A minibinder against Clostridium dUTP diphosphatase

The starting design is a 94-residue minibinder that lies against dUTP diphosphatase from Clostridium, pairing two of its strands with strands of the target.

Target sequence: MCRGFEIVNADHRTLPAEAVNLPIRGTRTSAGYDFVTTEDLVIEPQQKVKFKTDVKAYMKPDEVLLITVRSSMGIKNDLMISNTLGVIDSDFYENIDNDGNIVISLRNLKPAVESAGEFITVKDVEGKTHKILSMVDKTEANTIFIERGTRIAQGVFVKFLESDNCNTGNERVGGVGSSGK

Starting binder sequence: MDLDVILDLRLIASIIEPSFVEVDGFKVRFKKVGDIHHVYIITKDNKVLAKLSMTLDDDGDAEMRLEVEEKESDSDLEYYLNLIQEGAEIVAAR

Backbone model:
């Protein structure tokens, strides 16, 4: 087996196995494998959210999986991977901490929009009065809602090259990969 | 005191797990983040129409913010708040 996707084992995933959608290419000319959201996401302006894909990836030692937001989502929603580009190394697969469960972290790049607010009053069921700061924004609120099961990101497998005199290539960080940071 | 709305704040605050319900064709979604209770009103085409953010202390004092995409009158605010209250009653009854 050269490269592929598998369902994360039950101890480390959120969804039952039959509910996990393994990444596939959207069309035969598409380079990217589509990752779906495993939960509903509400992303406030400038906020970051993350979710587990419940998918792990295997690949050759000289390959990497690069993950970015799908163009339709990134362009239309001003949405991106929090660290610009997700980098999934070959030795992340089946690590003892999380079985290689790929986590996608997203950031809403839209600005927080503040408008003048005014106080309104309501009563609670005990008759106590409370003030609510009511804010109306004539532009959209810039909060992004993504329904569970949305194709949000894409992964592309690529080969990478090593620099001259690269001594880190002999890492043996098997069971203690977290400490080899 | 401008709105004719009664909210059960302790009921809303009792919803600590992510939950949602459909009320009048809108998705009403509850989510607690830290000490803040968020309630979103979302259209069927997944547009966020309104959000209530609330903290409630042990004395029953609340800090609340209601963000709406658009409003033509105060009755729209009453409508959104009544959707939230109805949604909370449904979720809590489960």

The binder's first strand runs beside target Lys123 to Val125, and its sixth beside target Leu133 to Asp137. Its middle strands cover target Val42 and Phe145, a nonpolar patch ringed by acidic residues. All structures and binding outcomes here are predictions from modeling the interface, not measurements. Every mutation is in the binder, and each mutant is compared with the best so far, called the working design.

The first mutant, V48Y, replaces a loop valine that rests on target Thr143. Predicted binding is essentially unchanged, and valine stays. The tyrosine only grazes target Asp137 and Glu140, so its extra bulk appears to find little use.

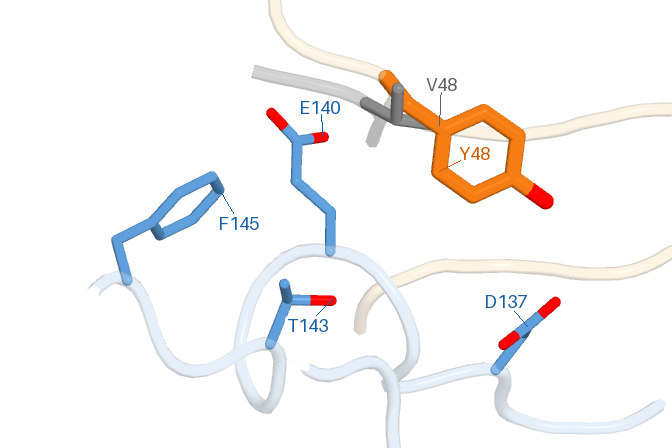
V48Y is shown with the old side chain gray, the new one orange, and target Asp137, Glu140, Thr143 and Phe145 blue. In every panel, a dashed line is a polar contact in that particular model; the description keeps to bonds found in a majority of the models.

The next mutant combines R29F and E67S. On the third strand, Arg29 forms a salt bridge and hydrogen bond with target Asp40 and touches Val42; on the sixth, Glu67 lies against target Met135. The pair is predicted to boost binding greatly, and both enter the working design. Phe29 covers target Asp40, Val42 and Phe145, while Ser67 meets target Glu140. A ring plausibly suits the nonpolar patch, and serine removes a negative charge near an acidic residue, but their contributions cannot be separated.

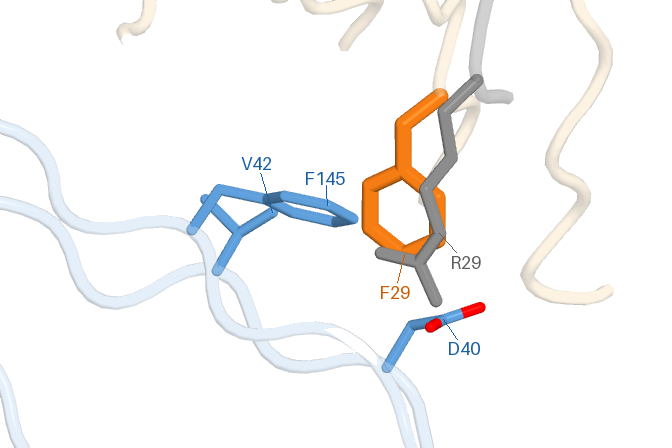
R29F is shown with target Asp40, Val42 and Phe145.

L9F enlarges a first-helix leucine that contacts target Asp124 and His130. Modeled binding holds steady, so leucine remains. Phenylalanine reaches the same two residues, apparently to no greater advantage.

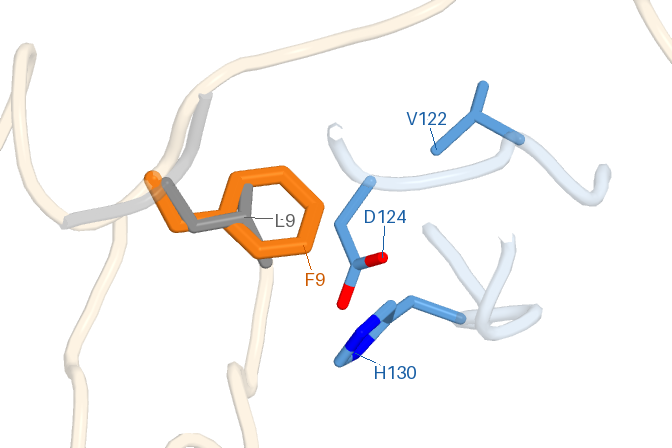
L9F is shown with target Val122, Asp124 and His130.

N46K and L66V come together. Loop residue Asn46 touches target Phe145, and sixth-strand Leu66 makes backbone hydrogen bonds with target Leu133 and Met135. This mutant is predicted to diminish binding and is set aside. Lys46 adds a salt bridge to target Glu147, and Val66 keeps the pairing while touching target Ile132 and Ser134. However, binder Phe29 leaves target Phe145 and binder Val5 loses its backbone bond to target Lys123. These losses may outweigh the gains, though neither mutation can be singled out.

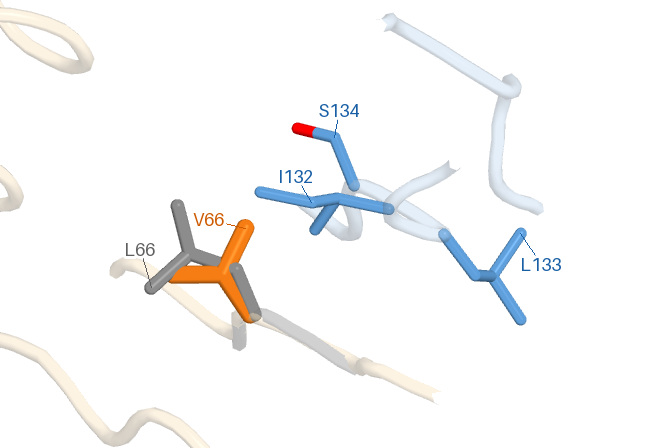
L66V is shown with target Ile132, Leu133 and Ser134.

Another mutant pairs A50P, at a fifth-strand alanine that just brushes target Glu140, with L66F, at the same backbone-paired leucine. Predicted binding is sharply diminished, and neither is kept. The binder cannot be placed reliably, leaving its contacts unknown. Proline, which lacks a backbone amide hydrogen, may disrupt the strand, or phenylalanine may crowd its neighbors.

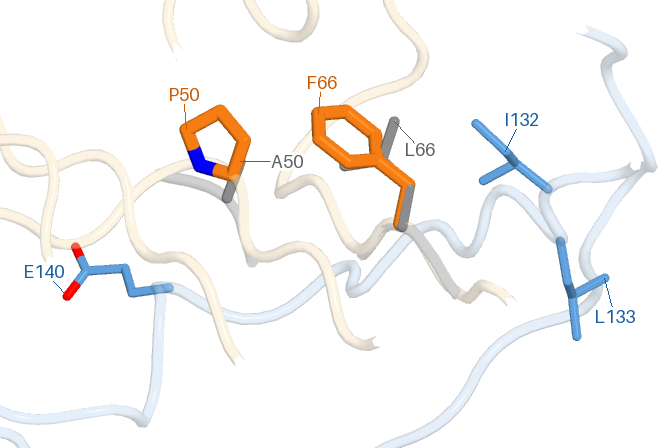
L66F and A50P are shown with target Ile132, Leu133 and Glu140.

E69V alters a glutamate that touches target Ala141 from the loop after the sixth strand. The result is a large predicted boost in binding, and Val69 joins the working design. Valine contacts both target Glu140 and Ala141, and binder Ser67 gains a hydrogen bond to that glutamate. Removing a negative charge probably lets this segment settle against the acidic target helix.

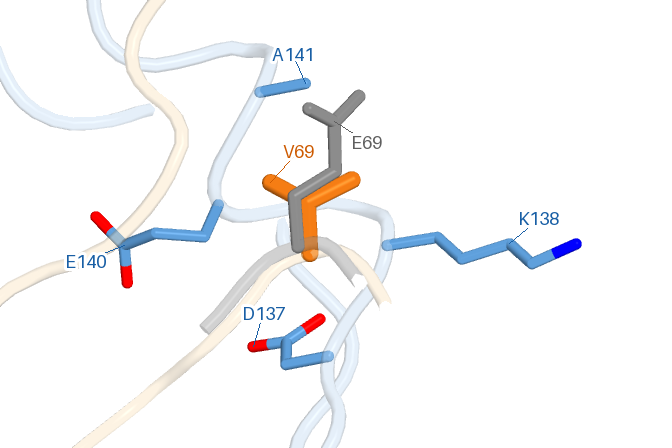
E69V is shown with target Asp137, Lys138, Glu140 and Ala141.

Next door, V68R replaces a valine that sits against target Val136 and pairs with the backbone of Met135 and Asp137. It is predicted to diminish binding severely, so valine stays. Arginine preserves the pairing and hydrogen bonds to target Ser134, but gives up Val136, while binder Ser67 loses its hydrogen bond. The new polar contact seems a poor substitute for compact nonpolar packing.

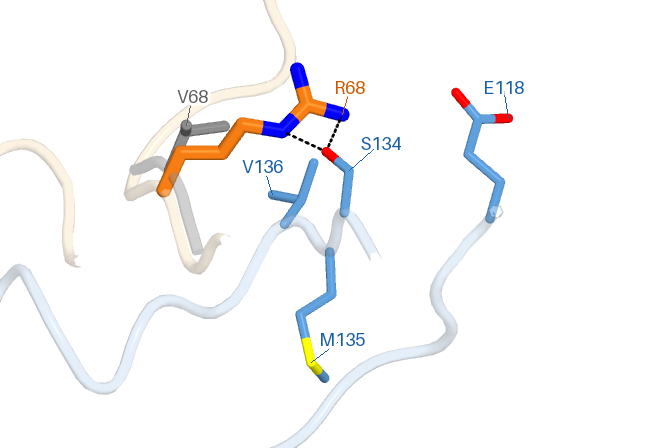
V68R is shown with target Glu118, Ser134, Met135 and Val136.

Near the amino terminus, L3I changes a leucine that touches target Ile120 and Val122 and pairs with the backbone of Thr121. The prediction hardly moves, and leucine is retained. Isoleucine loses only target Val122, suggesting that this contact is dispensable.

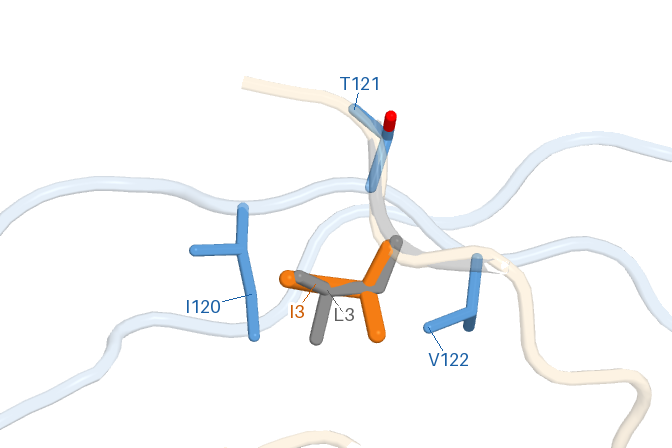
L3I is shown with target Ile120, Thr121 and Val122.

D2Q and F29H are tried jointly. Asp2 hydrogen bonds to target Thr121, and Phe29 spans target Asp40, Val42 and Phe145. Binding is predicted to diminish, and both mutations are dropped. Gln2 touches target Thr121 and Lys123 without the hydrogen bond, while His29 keeps the ring's three partners. The lost bond or the more polar ring could be responsible.

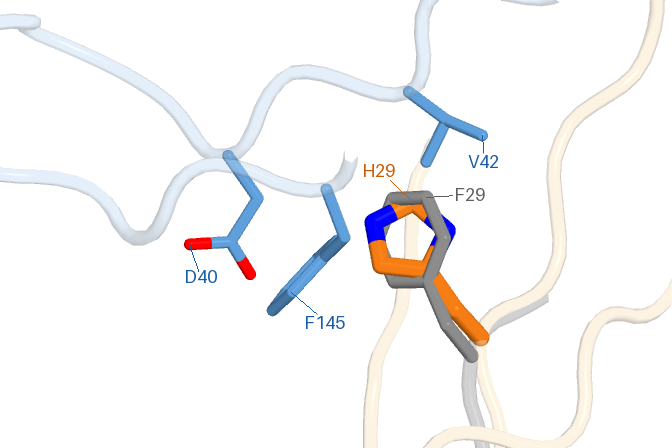
F29H is shown with target Asp40, Val42 and Phe145.

The following mutant carries Y40H and R65W. Fourth-strand Tyr40 contacts target Val42, Glu44 and Thr143, hydrogen bonding to the glutamate, and Arg65 lies across target Leu133 and Met135. Together the mutations greatly diminish predicted binding, and neither is adopted. His40 keeps the hydrogen bond but packs only against target Val42, and Trp65 only against target Leu133. Reduced coverage at either site may explain the drop.

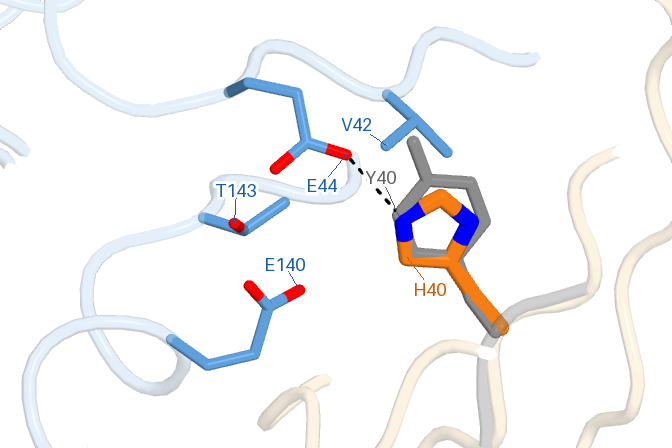
Y40H is shown with target Val42, Glu44, Glu140 and Thr143.

M64E exchanges a sixth-strand methionine that rests on target His130 and Ile132 and pairs with the backbone of Leu133. It is predicted to diminish binding, so methionine remains. Glutamate keeps the pairing and hydrogen bonds to target His130, but still lies against nonpolar Ile132, where shielding a charge from water is probably costly.

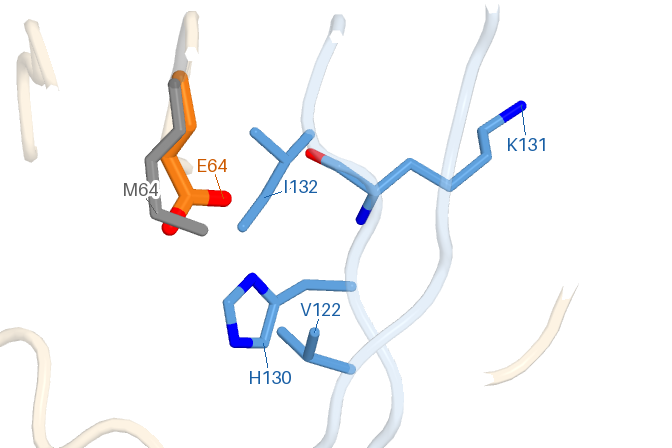
M64E is shown with target Val122, His130, Lys131 and Ile132.

L3F returns to the leucine beside target Ile120, Thr121 and Val122. Expected binding is about the same, and the working design stands. Phenylalanine retains only target Ile120, which suggests that this end of the binder tolerates some rearrangement.

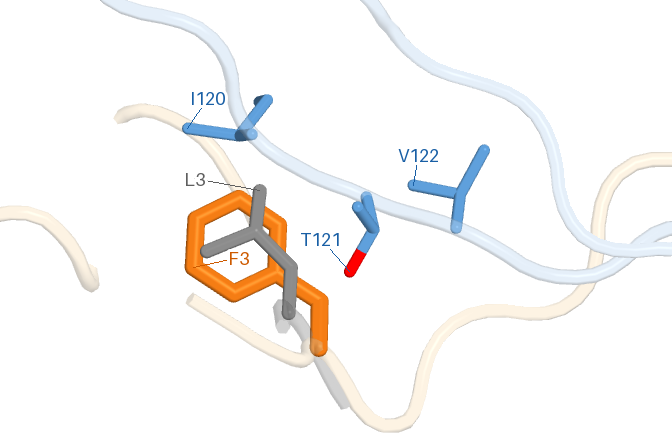
L3F is shown with target Ile120, Thr121 and Val122.

V48R revisits the loop valine on target Thr143. Binding is predicted to diminish steeply, and valine is kept. Arginine hydrogen bonds to that threonine and forms salt bridges with target Glu44 and Glu140, but binder Lys51 loses its own bridge to the latter. Since uncharged tyrosine is tolerated here, competition between positive charges is a likelier cause than size alone.

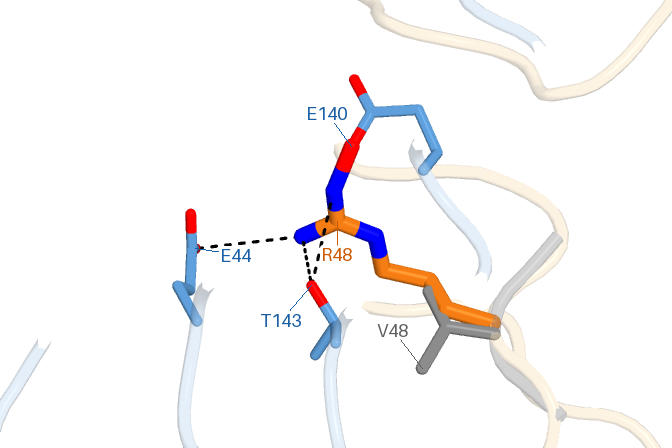
V48R is shown with target Glu44, Glu140 and Thr143.

On the second strand, F20R replaces a phenylalanine touching target Asp40 and Phe145. This mutation is predicted to boost binding and is carried forward. Arginine keeps both contacts, reaches target Glu147 and forms a salt bridge with Asp40. Its long chain likely preserves the packing while its charged tip complements the patch's acidic rim.

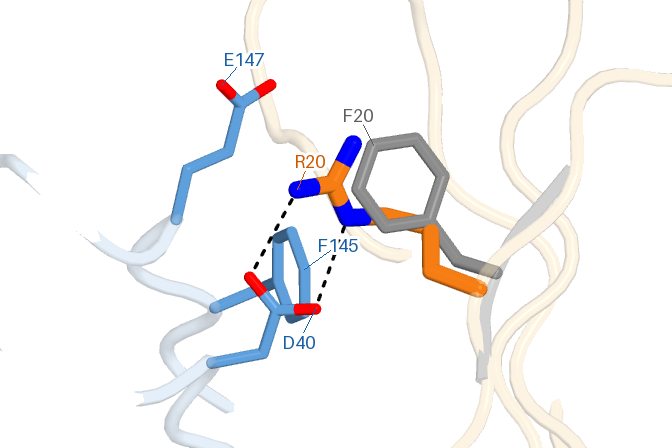
F20R is shown with target Asp40, Phe145 and Glu147.

F29W enlarges the ring over target Asp40, Val42 and Phe145. Predicted binding diminishes, so phenylalanine stays. Tryptophan retains all three partners and adds a hydrogen bond to the aspartate, but binder Arg20 loses touch with target Glu147. The larger ring may crowd that arginine.

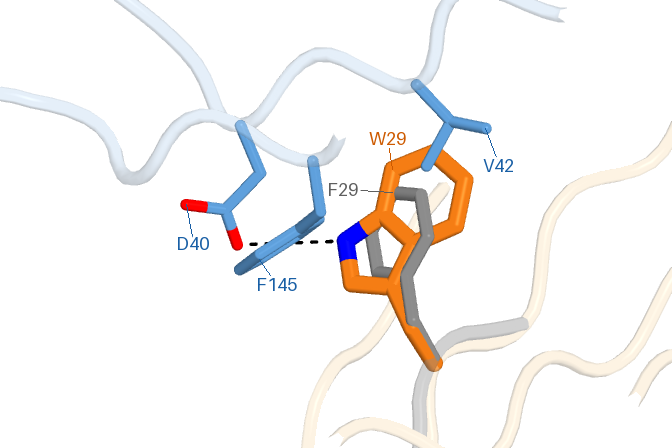
F29W is shown with target Asp40, Val42 and Phe145.

M64L changes the methionine on target His130 and Ile132. No appreciable change in binding is predicted, and methionine is retained. Leucine loses the histidine but keeps target Ile132 and the backbone pairing, consistent with nonpolar character mattering more than exact shape.

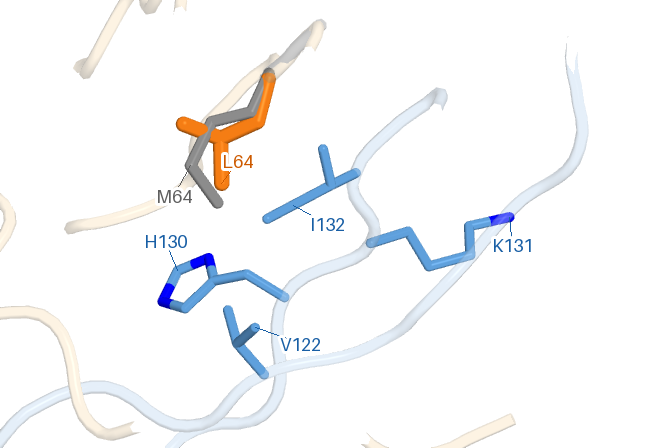
M64L is shown with target Val122, His130, Lys131 and Ile132.

D2S shortens the loop aspartate that hydrogen bonds to target Thr121. Modeled binding stays level, leaving aspartate in place. Serine bonds to the same threonine, so the charge appears unnecessary.

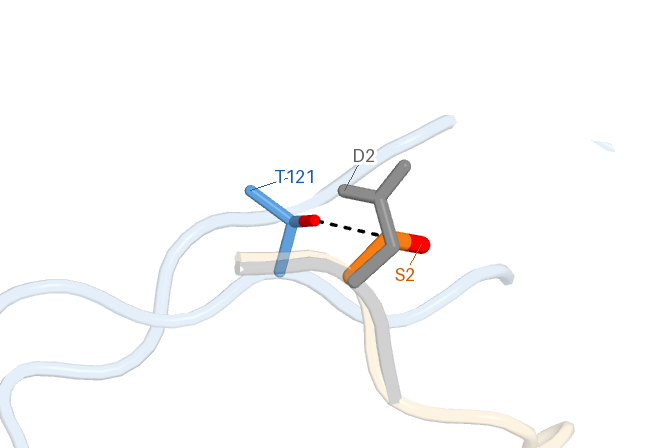
D2S is shown with target Thr121.

L66K replaces the leucine whose backbone pairs with target Leu133 and Met135. It is predicted to diminish binding strongly and is not kept. Lysine maintains that pairing, but binder Asp2, Val5 and Gly60 lose hydrogen bonds to the target. The local contacts do not explain so large an effect; the charge may disturb the binder's own packing.

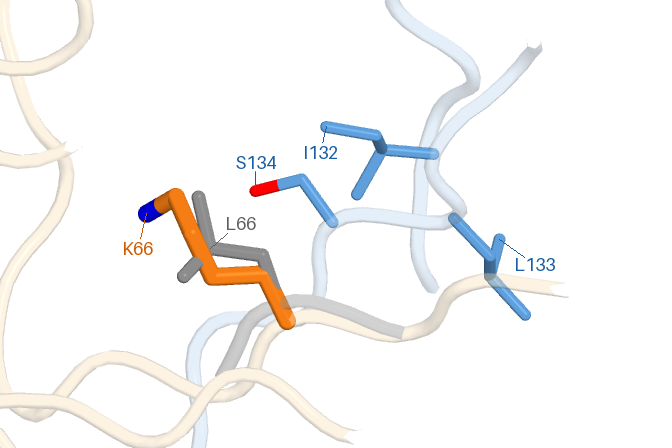
L66K is shown with target Ile132, Leu133 and Ser134.

The best design of the series carries F20R, R29F, E67S and E69V. Its interface is modeled with confidence, and its predicted binding is far stronger than that of the starting design.

Final binder sequence: MDLDVILDLRLIASIIEPSRVEVDGFKVFFKKVGDIHHVYIITKDNKVLAKLSMTLDDDGDAEMRLSVVEKESDSDLEYYLNLIQEGAEIVAAR

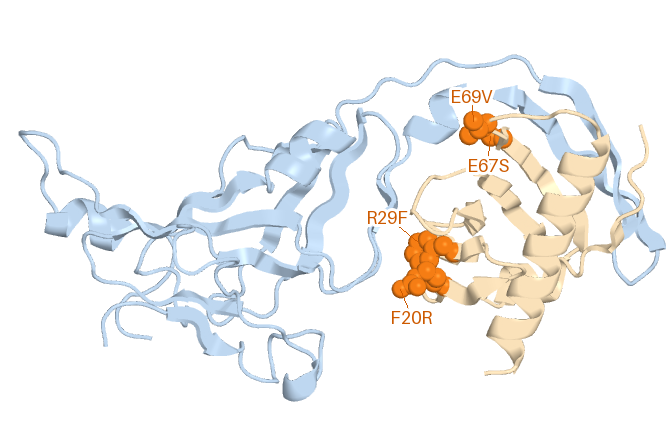
The final complex is shown with the target pale blue, the binder pale orange, and the side chains changed by F20R, R29F, E67S and E69V as orange spheres.

Against this target, the predictions favor backbone pairing through binder positions 5, 7, 64, 66 and 68, supported by methionine or leucine at 64, leucine at 66 and valine at 68. Over target Val42 and Phe145 they favor phenylalanine at binder position 29, with arginine at 20 reaching the acidic rim. Near target Glu140 they favor small uncharged side chains, valine at binder position 69 and possibly serine at 67. Binder Tyr40 and Arg65 seem worth preserving, although they are tested only together, whereas positions 2, 3 and 9 allow some variation.

The predictions disfavor charge at binder positions 48, 64, 66 and 68, tryptophan at 29, and perhaps proline within a strand. An added hydrogen bond or salt bridge appears most useful when the packing and charge pairs around it remain intact.